Scientist: How does an antibody grip a site where greasy helical side chains and a proline- and cysteine-rich loop lie among charges of both signs? That is the problem posed by mitochondrial Cx9C motif-containing protein 4 from Torulaspora.

The target is: MSDPCKPEACAIQNCLISSDYKESKCQDLVDQLYRCCDKFYKEDGKENKSPCCPKPDLLALKMKQRGL

The starting Fv is: VH: EVKLVESEGGLVQPGSSMKFSCTASGFTISNYWMAWVRQVPGKGLEWVANINKDGSKKDYLDSLKSRFIISRDNAKNILYLQMSSLKSEDTATYYCARLSLKVGMDYWGQGTTLTVSS VL: DIVMTQSQKFMSTSVGDRVSVTCKASQNIYIMLAWYQQKPGQSPKALIYSASDRYSGVPDRFTGSGSGTDFTLTINNVQSEDLAYFCQQLYKSVQTFGGGTKLEIK

This is the structural model for those sequences.
Amino acid sequence: MSDPCKPEACAIQNCLISSDYKESKCQDLVDQLYRCCDKFYKEDGKENKSPCCPKPDLLALKMKQRGL
Amino acid sequence: EVKLVESEGGLVQPGSSMKFSCTASGFTISNYWMAWVRQVPGKGLEWVANINKDGSKKDYLDSLKSRFIISRDNAKNILYLQMSSLKSEDTATYYCARLSLKVGMDYWGQGTTLTVSS
Amino acid sequence: DIVMTQSQKFMSTSVGDRVSVTCKASQNIYIMLAWYQQKPGQSPKALIYSASDRYSGVPDRFTGSGSGTDFTLTINNVQSEDLAYFCQQLYKSVQTFGGGTKLEIK
């Protein structure tokens, strides 16, 4: 289990595929990924890496933009 | 066996039109997105266009969308690329590809070469 | 459009080496990245999808990693016919390839 939040990233991919790239249908899943990544960084430290998460500075920016 | 075969290429003058076909065998194209990708010899891959399963969604490289039309005939299992107002920069090998949205372009044709030269 | 950048156009290497090919996306593409190999005179072949999953029949010397904007294809035990590698984003339906990385075998 070296890939925290991979299920959330896969869910976004599956949603985009099933909707023929209608991104508006997949936005709740993007929020779920960001929440997962935020929890990961808070518990394991911002110097840790997850392949499925934006880097901490980018994550913070994206969450702020979305009101999370 | 999955196979994609592009129609014969050629040498044309600038301003000409040309249409490539891609005949699929070993699978039914109506179950897949399809794509065209081109490559100038010695250079990288350039995505040209995608088309979804029933042809209701078509996407193009912005610089090509006024001159190129992707289409499909699912009954004949053939993908098409109509190219008009051809320019020297359109000289390339053109590949037909099956597009699985999760895995990308999992099967490619052998390519067909278009040369646009005066 | 999402720009895919492979900053290393050429990499010198030797048979048996371990090399890493990088690919950067201009925006978050999550895990929606594929890697392709192209040998001289051949069409591209799929190697990796969803950033890290090997395509059927691809040897385990090929490993994909990364997500978001930074992606790496690691090639262990480089072979004499390991020539060019391309990344592709699949996040948007308007798709883009990286410029490619060509291995120069010494």
């Amino acid at each position: 289990m070296s890939d925290p939040c991979k299920p959330e990233a896969c869910a976004i991919q599956n949603c985009l595929i099933s909707s023929d790239y209608k991104e508006s249908k997949c936005q709740d899943l993007v929020d779920q990924l960001y929440r997962c990544c935020d929890k990961f960084y808070k518990e394991d430290g911002k110097e840790n890496k997850s392949p499925c998460c934006p880097k901490p500075d980018l994550l913070a920016l994206k969450m702020k933009q979305r009101g999370l | 066996e999955v196979k994609l075969v592009e129609s014969e290429g050629g040498l044309v003058q600038p301003g000409s039109s040309m249409k490539f076909s891609c005949t699929a065998s070993g699978f039914t194209i109506s179950n897949y997105w399809m794509a065209w990708v081109r490559q100038v010899p010695g250079k990288g891959l350039e995505w040209v266009a995608n088309i979804n399963k029933d042809g209701s969604k078509k996407d193009y490289l912005d610089s090509l969308k006024s001159r190129f039309i992707i289409s499909r005939d699912n009954a004949k299992n053939i993908l098409y690329l109509q190219m008009s107002s051809l320019k020297s920069e359109d000289t390339a090998t053109y590949y037909c590809a099956r597009l699985s949205l999760k895995v990308g372009m999992d099967y490619w044709g052998q390519g067909t070469t278009l040369t646009v030269s005066s | 459009d999402i720009v895919m950048t492979q900053s290393q156009k050429f990499m010198s290497t030797s048979v048996g080496d371990r090399v890493s090919v990088t690919c950067k996306a201009s925006q978050n593409i999550y895990i929606m990245l594929a890697w392709y190999q192209q040998k001289p005179g051949q069409s591209p072949k799929a190697l990796i999808y969803s950033a890290s999953d090997r395509y059927s029949g691809v040897p385990d010397r090929f490993t994909g990693s990364g997500s978001g904007t930074d992606f790496t294809l690691t090639i262990n035990n480089v072979q004499s016919e390991d020539l060019a590698y391309f990344c592709q984003q699949l996040y948007k339906s308007v798709q883009t390839f990286g410029g490619g990385t060509k291995l120069e075998i010494k």

Colleague: All structures and binding outcomes here are computational estimates, and none has been measured. Numbering is sequential along each chain. Binder residues carry VH or VL, and unprefixed residues are the target's. Each step starts from the template, the best design so far.

Scientist: Compare VL D53T, in CDR-L2, with the template: which binds more tightly?

Colleague: Neither; they are predicted to be equivalent, so the template stays. Aspartate forms a salt bridge with K6, whereas threonine only grazes it, suggesting that this bridge adds little.

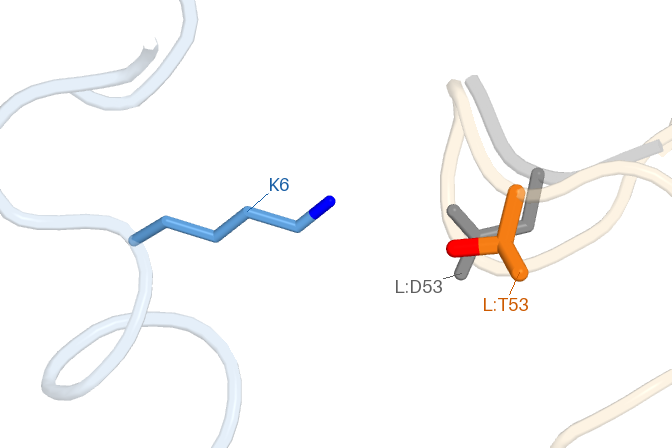
VL D53T beside target K6, with the old side chain gray, the new one orange and target residues blue. These views use one predicted model apiece and draw its polar contacts as dashes; the description keeps to bonds found in a majority of the models.

Scientist: Is VL M32Q in CDR-L1, with VL L90F in CDR-L3, favourable or unfavourable?

Colleague: Strongly unfavourable, by prediction. Methionine lies against Q13 and L16, and the leucine hydrogen-bonds to Y21 through backbone. The variant cannot be placed reliably, so added polarity or bulk is only a possible cause.

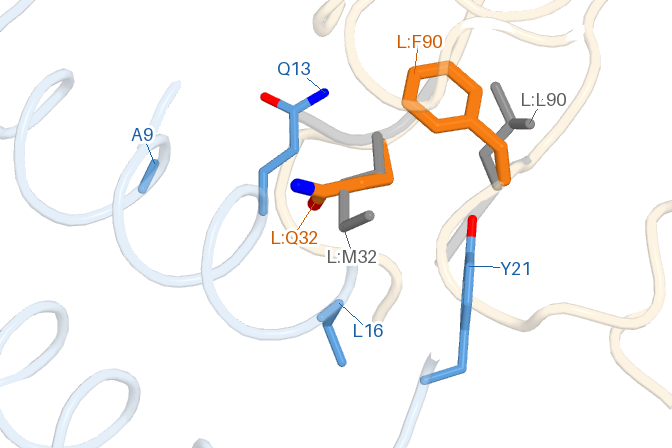
VL M32Q and VL L90F with target Q13, L16 and Y21.

Scientist: Following VL I31L in CDR-L1, how does binding compare?

Colleague: It is modelled as comparable, and isoleucine stays. Leucine keeps A9 and trades C10 for C52, apparently an even exchange of hydrophobic contact.

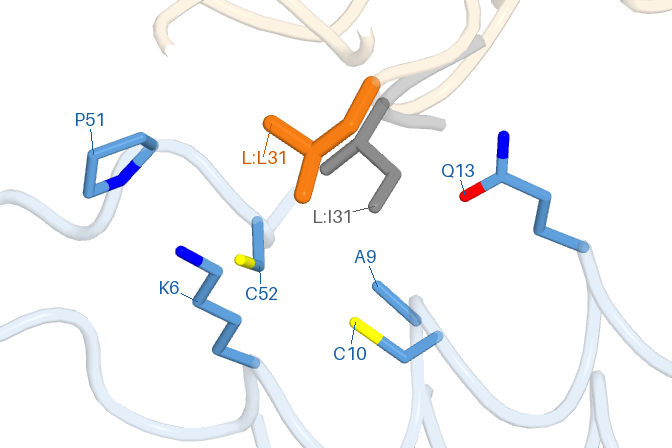
VL I31L with target A9, C10 and C52.

Scientist: Which binds more tightly, the template or VL Y30K with VL M32V?

Colleague: The template, by a wide predicted margin. Its CDR-L1 tyrosine covers I12, V30 and L33, and its methionine reaches Q13 and L16. No trustworthy pose emerges, but lysine may suit that greasy patch poorly, and valine may be too short.

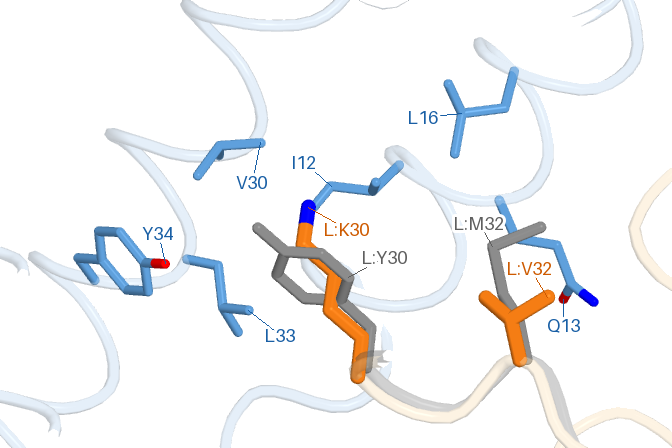
VL Y30K and VL M32V, laid onto the earlier pose, with target I12, L16, V30 and L33.

Scientist: Does VH N52Y, in CDR-H2, help or hurt?

Colleague: It is expected to hurt. Asparagine hydrogen-bonds to D20. A bulky ring may not fit there, though the variant's placement is too uncertain to tell.

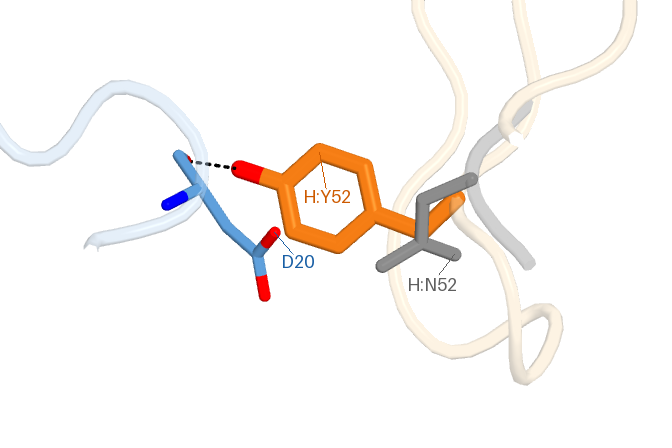
VH N52Y beside target D20.

Scientist: After VL N28F and VL Y30F, both in CDR-L1, how does the binder fare?

Colleague: It is predicted to bind better and becomes the template. Asparagine merely brushes Y34 and P54, while VL F28 rests on C53 and P54. VL F30 keeps I12 and L33 but loses V30, and framework VL S67 stops packing against C52. Covering the loop with a ring plausibly helps, but neither replacement is tested alone.

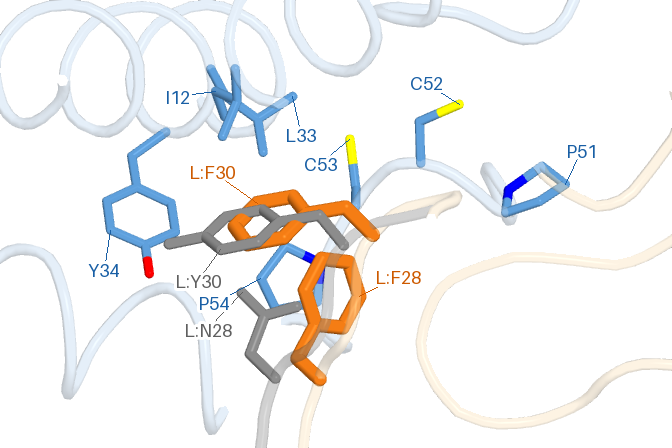
VL N28F and VL Y30F with target I12, L33, C53 and P54.

Scientist: Set VL S93R, in CDR-L3, against that template: which binds more tightly?

Colleague: The variant, as modelled, and it is carried forward. Arginine retains serine's contact with Y21 and adds a salt bridge to D20. VH K57 also pairs with D20, and VH K102 gains hydrogen bonds to Q13 and N14, while VH W33 lets go of D20 and Y21. Positive charge seems to suit this acidic loop.

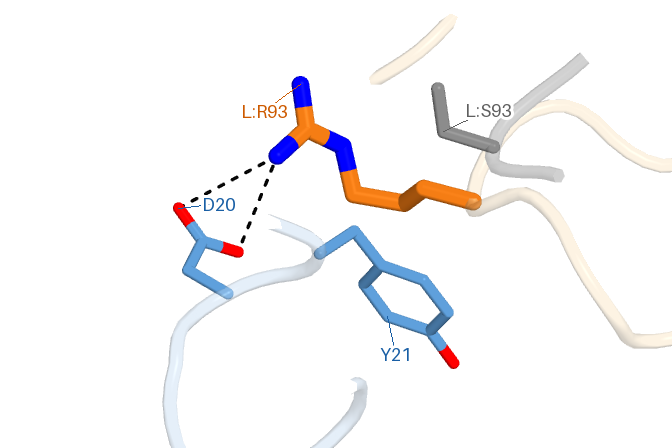
VL S93R with target D20 and Y21.

Scientist: Is VL M32S with VL K92F favourable or unfavourable?

Colleague: Unfavourable in the prediction. Methionine spans I12, Q13 and L16, whereas serine hardly reaches Q13. In CDR-L3, phenylalanine touches E23 but cannot replace lysine's salt bridge to it. Either loss could be responsible.

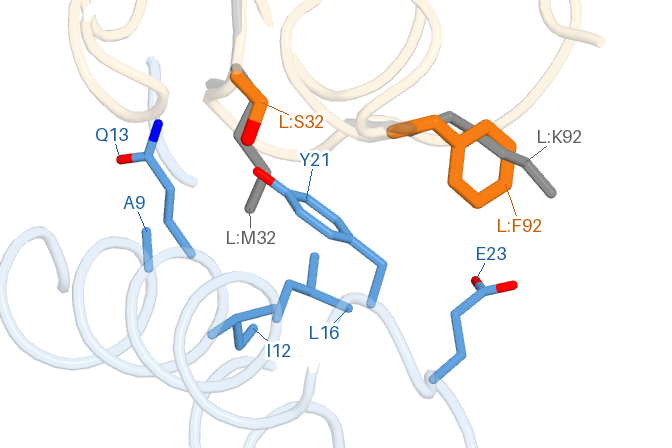
VL M32S and VL K92F with target I12, Q13, L16 and E23.

Scientist: Following VH K102T in CDR-H3 and VL L90T, how does binding compare?

Colleague: It is computed to be weaker. VH T102 keeps the backbone hydrogen bond with Q13 but loses lysine's bond to N14. VL position 90 makes little contact either way. The shorter reach in CDR-H3 may matter, though the effects are not separated.

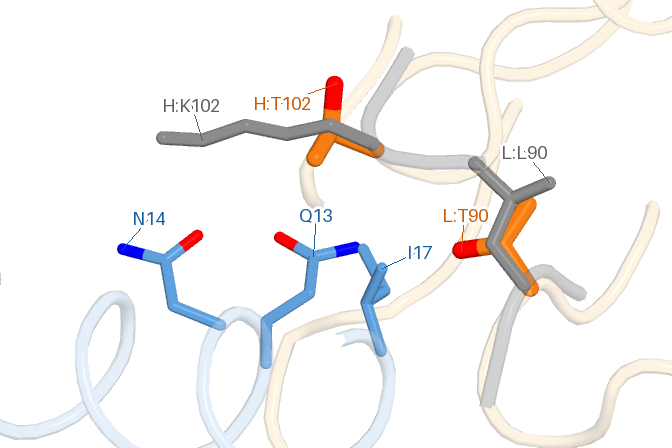
VH K102T and VL L90T with target Q13, N14 and I17.

Scientist: Which holds the target more tightly, the template or VH L101D with VL L90P?

Colleague: The template is predicted to. Its CDR-H3 leucine sits against I17, which aspartate scarcely meets. Position VL 90 goes from glancing contact to a backbone hydrogen bond with Y21, but the VH K57 bridge and VH K102 hydrogen bonds disappear. A carboxylate is probably a poor partner for hydrophobic I17.

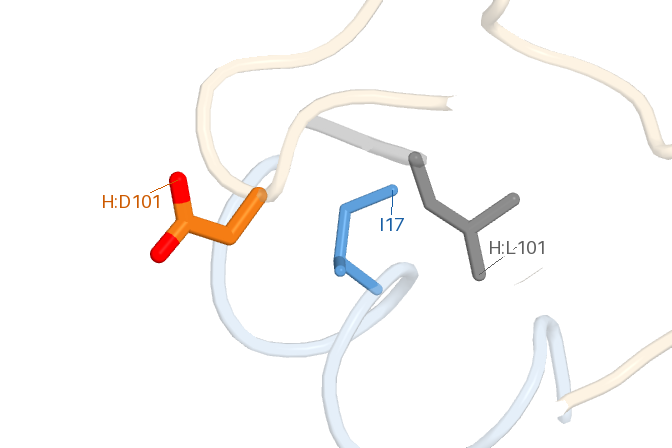
VH L101D beside target I17, with the old binder laid onto the new pose.

Scientist: Do VL I31V and VL R93L together help or hurt?

Colleague: They hurt predicted binding greatly. Valine preserves the contacts with A9 and C52. Leucine keeps Y21 but gives up the D20 bridge, and VH K102 loses N14. The missing charge is the likelier cause, though it is not isolated.

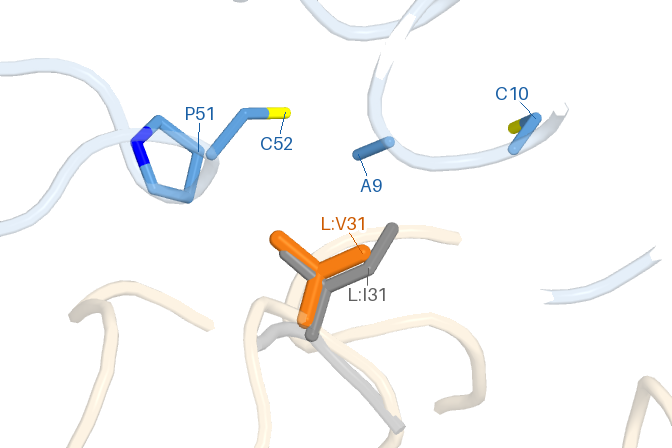
VL I31V with target A9, C10, P51 and C52.

Scientist: With VH K102S and VL I31K, how does the binder compare?

Colleague: It is expected to bind far worse, and its pose is unresolved. The template's lysine bonds to Q13 and N14, and its isoleucine touches A9 and C52. Serine may fall short of N14, while the new lysine would bring charge to a nonpolar spot.

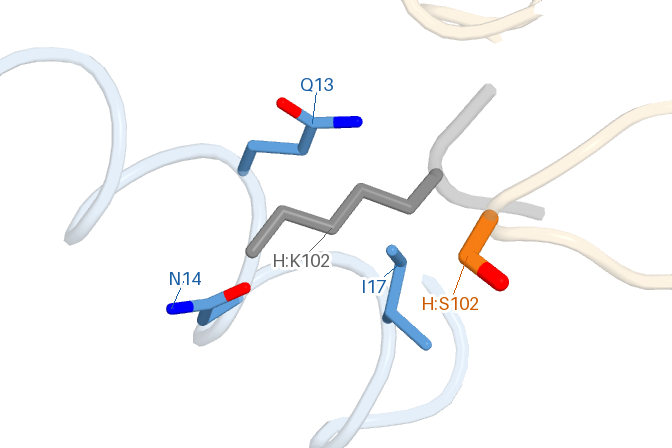
VH K102S with target Q13, N14 and I17.

Scientist: Compare VH K57T in CDR-H2, plus VL R93L, with the template: which binds more tightly?

Colleague: The template, by far, in the prediction. Threonine makes no lasting contact and leucine keeps only Y21, so neither bridges to D20. New light-chain hydrogen bonds to Q13 and Y21 apparently cannot compensate, which again points to charge pairing at D20.

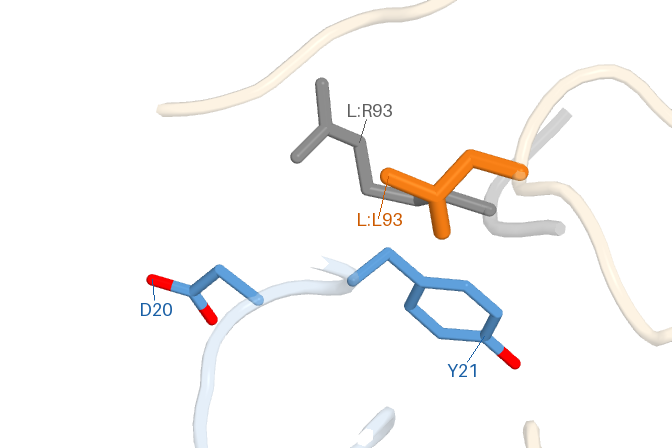
VL R93L with target D20 and Y21.

Scientist: Is VL D53S with VL Y91W favourable or unfavourable?

Colleague: Unfavourable, as computed. Serine drops the K6 bridge. The CDR-L3 tyrosine touches L16 and hydrogen-bonds to E23, whereas tryptophan meets I12, and the binder shifts, losing the VH K57 bridge and VH L101's contact with I17. Since VL D53T looks neutral, I suspect the larger ring.

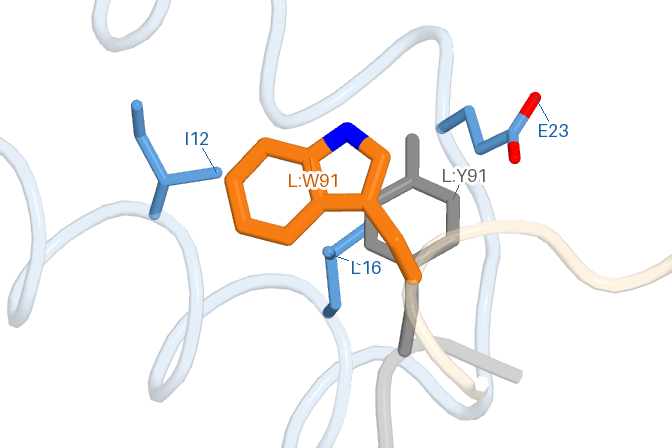
VL Y91W with target I12, L16 and E23.

Scientist: Following VL I31M and VL A51Y, how does binding compare?

Colleague: It is predicted to be far better, making this the template. Methionine keeps A9 and C52, adds C10 and P51, and forms a backbone-to-backbone hydrogen bond with P51. In CDR-L2, where alanine has no steady partner, tyrosine lies against K6 and P51 and hydrogen-bonds to D3. VL F28 also covers more of that proline's loop. Both longer side chains seem to fill unused space, though their shares are unknown.

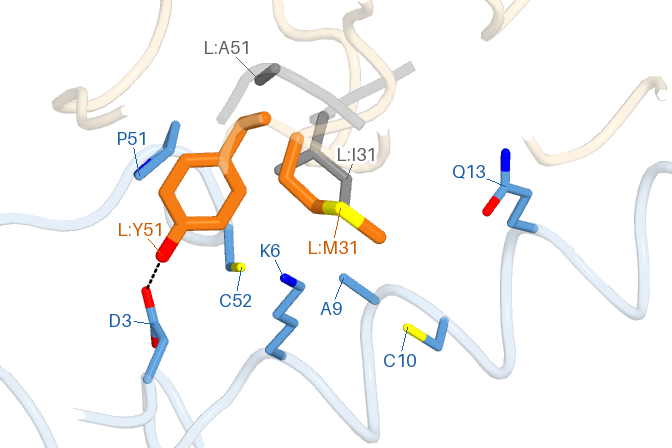
VL I31M and VL A51Y with target D3, K6, A9, C10, P51 and C52.

Scientist: Which binds more tightly, VH L101I or the template?

Colleague: The template, as modelled. Both isomers touch I17 and Y21, so the local contacts do not explain it. VH K57 and VL R93 lose their bridges to D20, perhaps because branching nearer the backbone nudges the neighbouring loops.

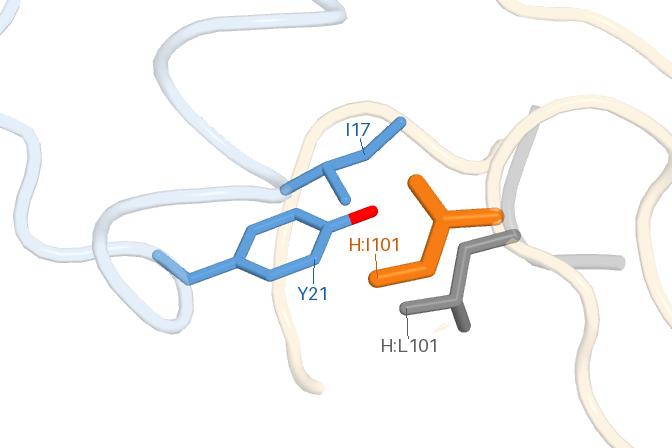
VH L101I with target I17 and Y21.

Scientist: Does VL F28R with VL Y91L help or hurt?

Colleague: It is predicted to hurt badly. Arginine trades phenylalanine's packing along P51 to P54 for a hydrogen bond to Y34, and VL M31 loses hold of P51. Leucine only skims L16 and lacks tyrosine's bond to E23. Either ring, or both, may be needed.

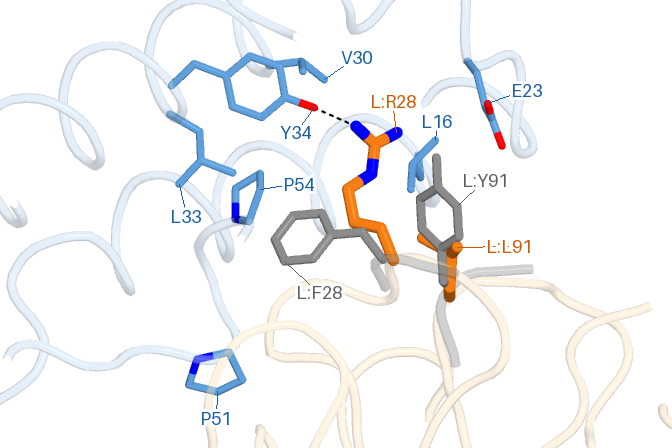
VL F28R and VL Y91L with target L16, E23, Y34, P51 and P54.

Scientist: Which design is best overall?

Colleague: The one carrying VL N28F, VL Y30F, VL I31M, VL A51Y and VL S93R. It has a confidently modelled interface and is predicted to bind far better than the start.

Its sequence is: VH: EVKLVESEGGLVQPGSSMKFSCTASGFTISNYWMAWVRQVPGKGLEWVANINKDGSKKDYLDSLKSRFIISRDNAKNILYLQMSSLKSEDTATYYCARLSLKVGMDYWGQGTTLTVSS VL: DIVMTQSQKFMSTSVGDRVSVTCKASQFIFMMLAWYQQKPGQSPKALIYSYSDRYSGVPDRFTGSGSGTDFTLTINNVQSEDLAYFCQQLYKRVQTFGGGTKLEIK

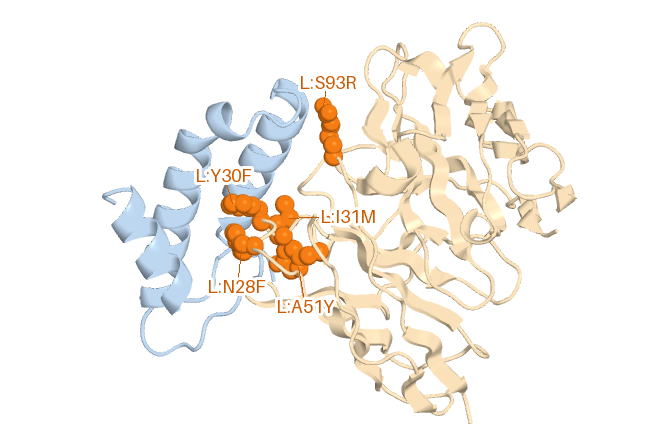
The whole final complex, with the target pale blue, the binder pale orange and side chains that differ from the start as orange spheres.

Scientist: So what does this target want from a binder?

Colleague: The predictions favour large, mostly nonpolar side chains across the helices and the P51 loop: VL F28 along that loop, VL F30 on I12, V30 and L33, VL M31 between A9 and C52, VL M32 on I12 to L16, and VL Y51 by D3, K6 and P51. VH L101 covers I17 and Y21.

At the acidic residues, they favour VL R93 and VH K57 by D20, and VL K92 and VL Y91 by E23, with VH K102 nearby at Q13. The VL D53 bridge looks dispensable.

They argue against putting charge on the greasy patches, shortening VL M32, removing the positive partners of D20, swapping out VL Y91, placing tyrosine at VH 52, or even rebranching VH L101. Much of this rests on paired replacements, so those single-position preferences remain inferences.